Design review of a minibinder against an ArpU family regulator

The target is an ArpU family transcriptional regulator from Limosilactobacillus fermentum.

Target sequence: MELFPQIDKQATIDRVRHFFWDDDRFEGICLRAGNYGLRSPTIDITGVKGSSAFNSTDDRLADIADCLHAICAVHEAIQSCRYSSRVILKERFLPGFRDRMYVKELAPKLGRYSDDGYKALEERACLDFADIIEPKCAVYRVDRQLIPDFHVYFKSGMNQESNGDQAGTTRG

Starting binder: MSEKKDVEEIVEELEEAVSESDDEDDPEKNKTAKWFIKIIKNAIKNLKKQGVSEKTIIKYFGEPLLKAIKEIKKFKKKK

In silico complex, binder last:
Amino acid sequence: MELFPQIDKQATIDRVRHFFWDDDRFEGICLRAGNYGLRSPTIDITGVKGSSAFNSTDDRLADIADCLHAICAVHEAIQSCRYSSRVILKERFLPGFRDRMYVKELAPKLGRYSDDGYKALEERACLDFADIIEPKCAVYRVDRQLIPDFHVYFKSGMNQESNGDQAGTTRG
Amino acid sequence: MSEKKDVEEIVEELEEAVSESDDEDDPEKNKTAKWFIKIIKNAIKNLKKQGVSEKTIIKYFGEPLLKAIKEIKKFKKKK
């Protein structure tokens, strides 16, 4: 029994939220895979036609394949979550061609009638996703730069000054 | 014999998997699978518009997509 590292649940939840809600993370992965209309077209890469930054066709195809692997892993991870988590991740987190469902509409469908009651389910959905996505990334051989480890731990004596997301999330 | 699949066969299997998984008892799984299929179909459509050959699409994407189709088929009528 070496260690029982403490999960920083709020930081883990924040990483999951940023992954889905920041425009340059999961939505960017979907756009790079060829899904330019997932959000408002007024913020799309208008006027650019397939000439941006790729040095070769093989490099471009490899990037698109990496993005597709990540999309497969995310889909399967969401489908593996419990019911309330699946609904929340689908309706509030996944990028789509329409606006996200408002909490006022979604919460009653989950039997929750207060902001705190809904917030608890959303936080649980983030923690479920963080747990389940890891084996799915292994199955689909997902690049860890695309889908990082979402778990944040309290570890005294380790590198406590974060330098951002890095490859190699091994505990040492 | 190789049962190699063309891109069109993969797309047909995706569509059939979603149709067969349309479970009125668990509509949220069906909705999520339909979102996923739309993403995949759009990605393949764009590759074809850019002139990427079907052999190349299968080379880069075939294995993970066939695996994903298998997983979607598990969603139907599961208790």

Every structure and outcome here is a computed prediction, and none is an experimental measurement.

Trial 1 makes T32I and Q50K in the starting binder, where T32 rests on target Q79 and Q50 hydrogen-bonds to target R60. The pair is predicted to be harmless but no improvement, so the start remains the running best. I32 reaches target I78, Q79, R86 and K90, and K50 lies against target Y36, while binder I39 and N42 let go of target N35. The added packing may simply offset the lost hydrogen bonds.

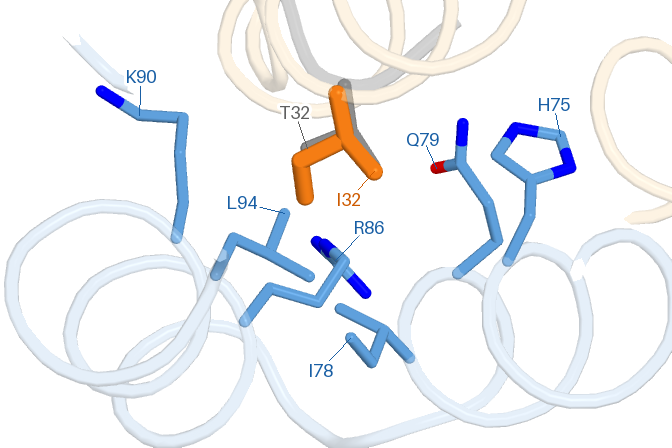
T32I near target I78, Q79, R86 and K90, with the old side chain gray, the new one orange and the target blue. Each close-up shows one of several predicted models, with close polar atoms joined by dashes; the text goes by what most predictions agree on, which may be fewer bonds.

Trial 2 combines V52W and F61Q. Binder V52, in a loop, touches target L61, and binder F61 covers target I64, A65 and L68. The result is a large predicted loss, with no reliable placement of the binder. Glutamine is probably too polar for that hydrophobic patch, and tryptophan may crowd the loop.

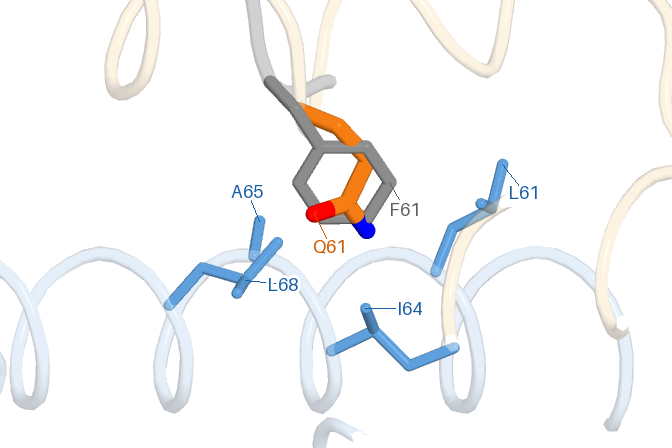
F61Q beside target L61, I64, A65 and L68.

Trial 3 introduces F36Y and A43G. Binder F36 sits against target I71, C72 and H75, while A43 only grazes target A33 and N35. This variant is predicted to bind far worse, and its position is uncertain. The tyrosine hydroxyl may be buried without a partner, or glycine may loosen the binder's second helix.

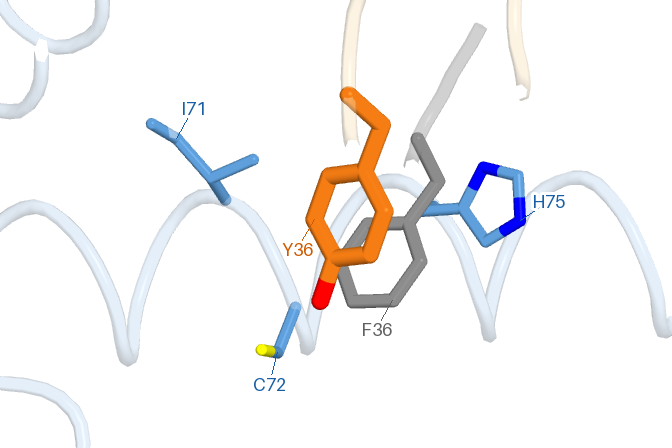
F36Y with target I71, C72 and H75.

Trial 4 brings together T32D, N46S and L65E. Binder T32 touches target Q79, N46 hydrogen-bonds to the backbone of target G34, and L65 leans on target L68. The set is predicted to be very harmful, leaving no trustworthy complex. Both new acids would lie near nonpolar surface, where shedding water is costly, and serine may be too short to reach G34.

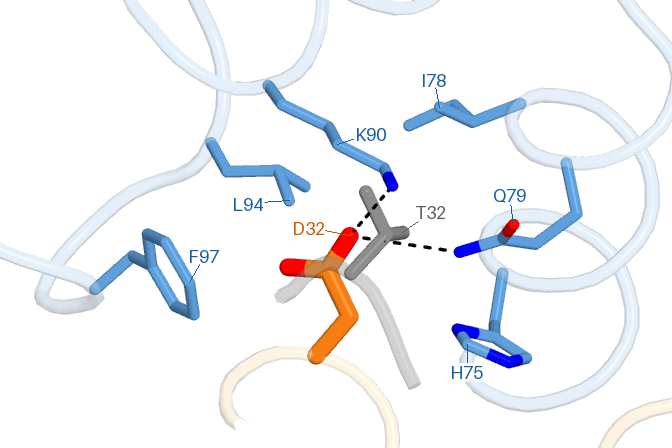
T32D among target H75, I78, Q79 and K90.

Trial 5 tests K31I, A43D and E71M. Binder K31 lies along target K90, A43 is at the edge of contact, and E71 sits by the like-charged target E76. A large predicted loss follows, and the binder finds no clear placement. Removing the acid next to E76 looks favorable, so suspicion falls more on aspartate, a poor helix former, at position 43.

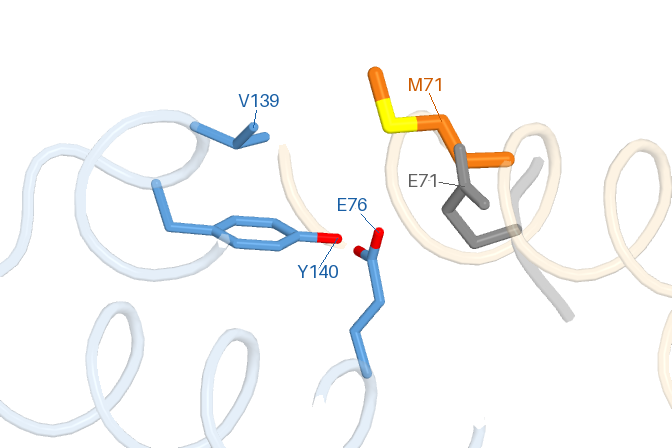
E71M near target E76, V139 and Y140, with the variant overlaid on the earlier design's pose.

Trial 6 makes I39T, P64V and L65P. Binder I39 touches target N35 and I71, P64 meets target H69, and L65 meets target L68. Predicted binding is much worse, with no dependable arrangement of the chains. The new proline could distort the binder's third helix, and threonine offers I71 less nonpolar surface.

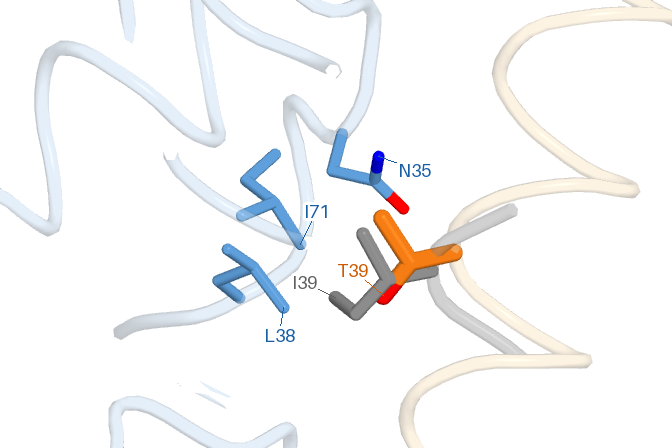
I39T by target N35, L38 and I71, superposed on the earlier design's pose.

Trial 7 combines I39Q, I40L and K67P. Next to binder I39, I40 contacts target L68, while K67 lies on target V139 and Y140 and hydrogen-bonds to the V139 backbone. The predicted loss is again large and the complex unresolved. Proline cannot donate that bond and probably kinks the helix, while glutamine makes a hydrophobic contact polar.

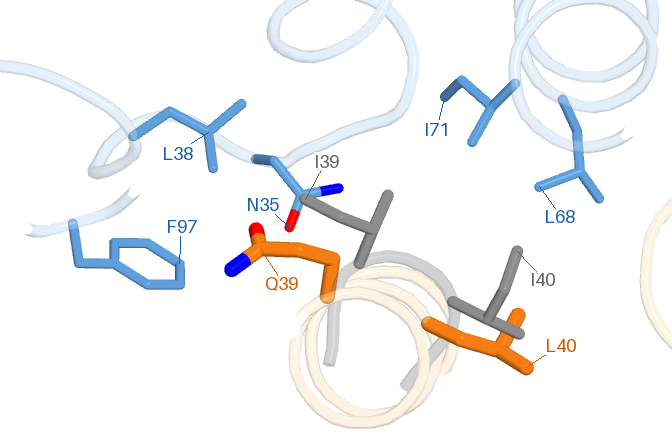
I39Q and I40L near target N35, L68 and I71, laid onto the earlier design's pose.

Trial 8 pairs K29E with I39L, another change to the residue facing target I71. Binder K29 lies against target Q79 and the like-charged R86, and has a backbone hydrogen bond with Q79. The pair is predicted to be very harmful, and no convincing complex forms. The old contacts do not explain this, since glutamate should suit R86 and leucine stays hydrophobic. Position 39 may need isoleucine's particular shape.

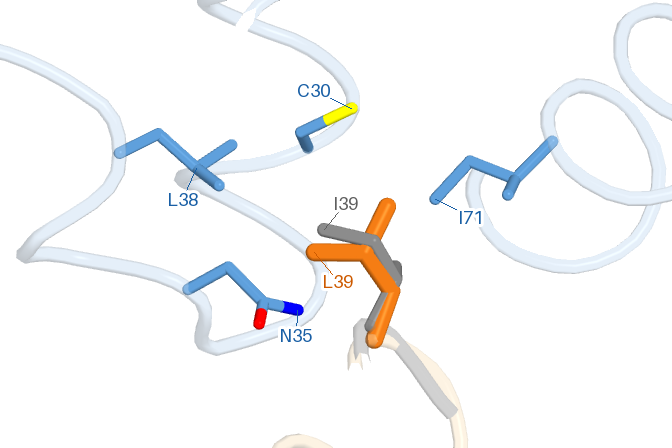
I39L near target C30, N35, L38 and I71, overlaid on the earlier design's pose.

Trial 9 makes W35G, Q50F and L65V. Binder W35 nestles among target F26, L94 and P95 and hydrogen-bonds to the P95 backbone; Q50 meets target R60, and L65 meets target L68. The variant is predicted to bind far worse, without a settled position. Losing the whole indole ring is the likeliest cause, although the other mutations may contribute.

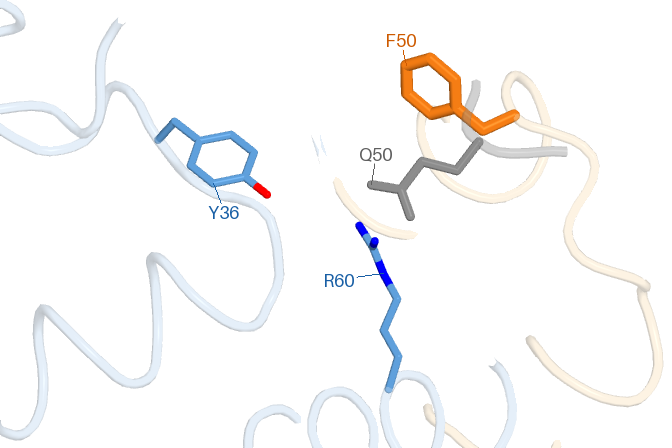
Q50F by target Y36 and R60, superposed on the earlier design's pose.

Trial 10 introduces I40E and E63Q. Binder I40 touches target L68, and E63 forms a salt bridge with target R141. The outcome is a large predicted loss. E40 still lies against L68, Q63 has no stable partner, and binder F36 shifts off target C72 toward F26, V74 and I78. A charge on hydrophobic surface and a broken salt bridge could each be costly.

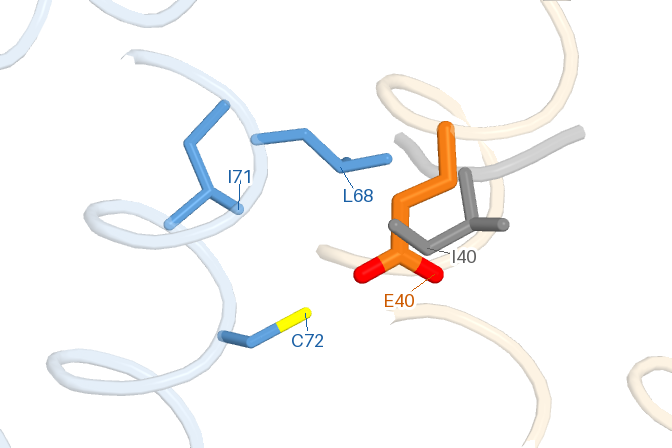
I40E with target L68, I71 and C72.

Trial 11, still built on the starting binder, combines K31E, T32I and F61M. Binder K31 touches target K90, T32 touches target Q79, and F61 spans target I64, A65 and L68. This is a predicted gain, and all three mutations enter the running best. E31 forms salt bridges with target K90 and R98 and rests on F97, despite the acidic E91 nearby. I32 contacts target I78, Q79 and K90, and M61 keeps a hydrophobic contact with L68. The charge reversal is an appealing explanation, especially as T32I gave no net gain in trial 1, but its effect is not isolated.

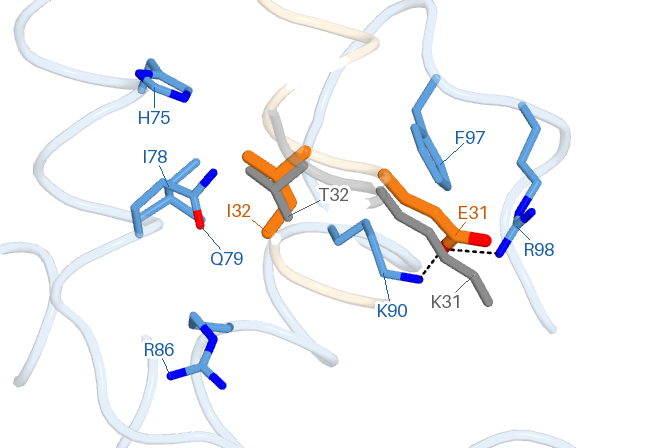
T32I and K31E with target I78, Q79, K90, F97 and R98.

Trial 12 adds Q50A and E71F. Binder Q50 hydrogen-bonds to target R60, and E71 sits against target E76 and V139. The pair is predicted to be helpful, and both mutations join the running best. F71 lies across target H75, E76 and Q79, while A50 and binder L47 settle on target Y36. Trading an acid–acid repulsion for aromatic packing plausibly helps, as may the contact with Y36. The predicted gain comes despite lost hydrogen bonds to target R60 and N35.

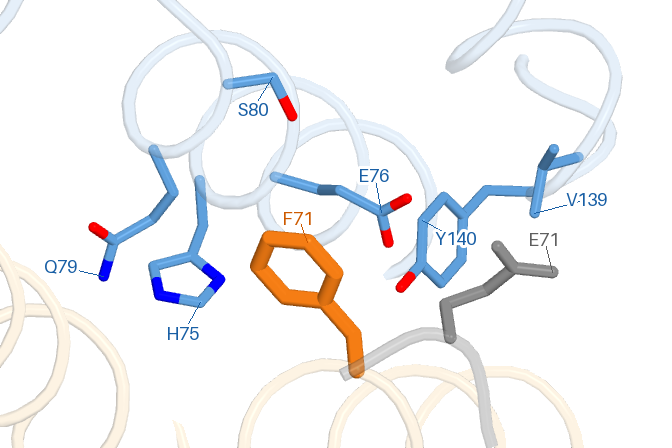
E71F against target H75, E76 and Q79.

Trial 13 tests A33H and L47W. Binder A33 hardly reaches target H75 and Q79, and L47 touches target Y36 and I64. Predicted binding is essentially unchanged, so neither mutation is kept. H33 hydrogen-bonds to H75 and Q79, and W47 extends to target L61, but binder E28, K29 and I32 give up some packing. The larger side chains appear to rearrange contacts without a net benefit.

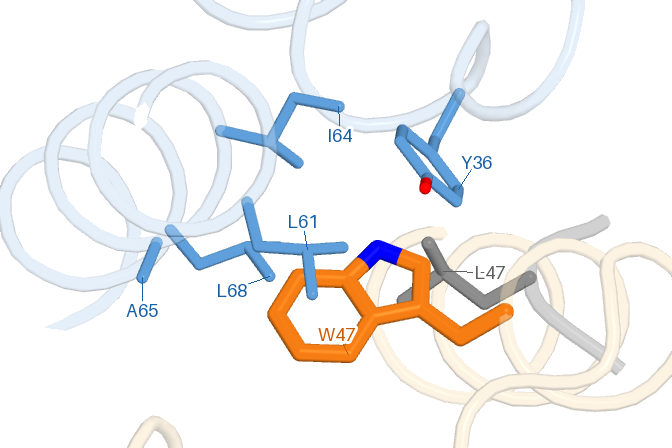
L47W beside target Y36, L61 and I64.

Trial 14 makes F36D and A68L. Binder F36 covers target I71, C72 and H75, and A68 just brushes target C72 and Y140. The design is predicted to bind far worse and has no reliable placement. Aspartate puts a charge where the ring was, echoing the hint from F36Y that this site dislikes polar groups, though leucine may also be too bulky at position 68.

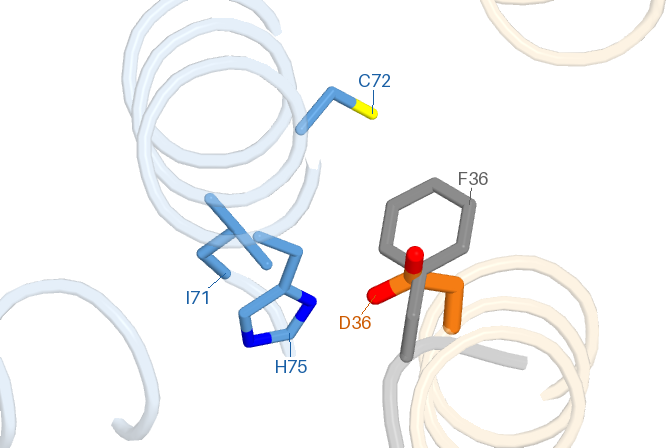
F36D with target I71, C72 and H75.

Trial 15 pairs I32L with F71H. Binder I32 touches target I78, Q79 and K90, and F71 touches target H75, E76 and Q79. The pair is predicted to be harmful and is not kept. L32 picks up H75 but leaves K90, and H71 no longer reaches H75. Leucine's different branching and histidine's smaller, more polar ring may each fit less well.

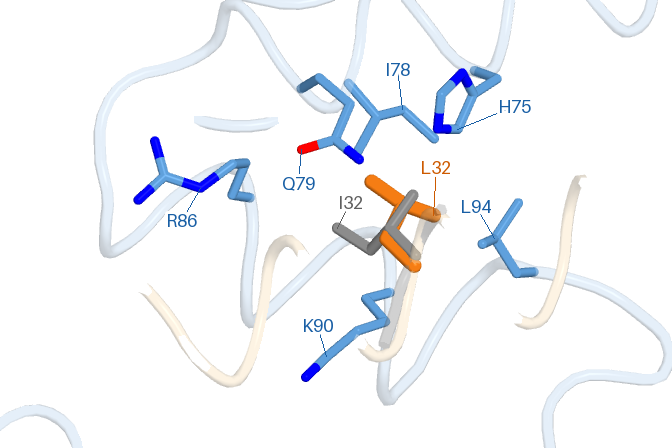
I32L among target H75, I78, Q79 and K90.

The overall best is the trial 12 design, carrying K31E, T32I, Q50A, F61M and E71F. It is predicted to bind better than the start, with a confidently modelled interface.

Final binder: MSEKKDVEEIVEELEEAVSESDDEDDPEKNEIAKWFIKIIKNAIKNLKKAGVSEKTIIKYMGEPLLKAIKFIKKFKKKK

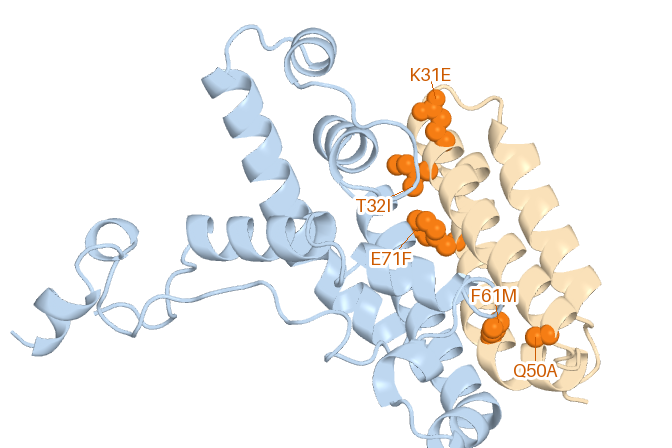
The final complex, with the target pale blue, the binder pale orange and the changed side chains as orange spheres.

The predictions favor a hydrophobic center on the binder: W35 at target F26, L94 and F97, F36 and I39 around target I71, and a nonpolar residue at 61 against target L68. Around it, they favor isoleucine at binder 32 near target I78, phenylalanine at 71 across target H75 to Q79, and L47 and A50 on target Y36. The basic rim suits acids, with binder D26 at target R86, E28 and E31 at K90, E31 also at R98, and E63 at R141.

The predictions disfavor polar or charged groups at binder 36, 40 and 61, replacing I39 or L65, and new glycines or prolines in the contacting helices. Extra bulk at 33 and 47 brings no predicted benefit. Every trial changes more than one residue, so each single-position preference remains an inference.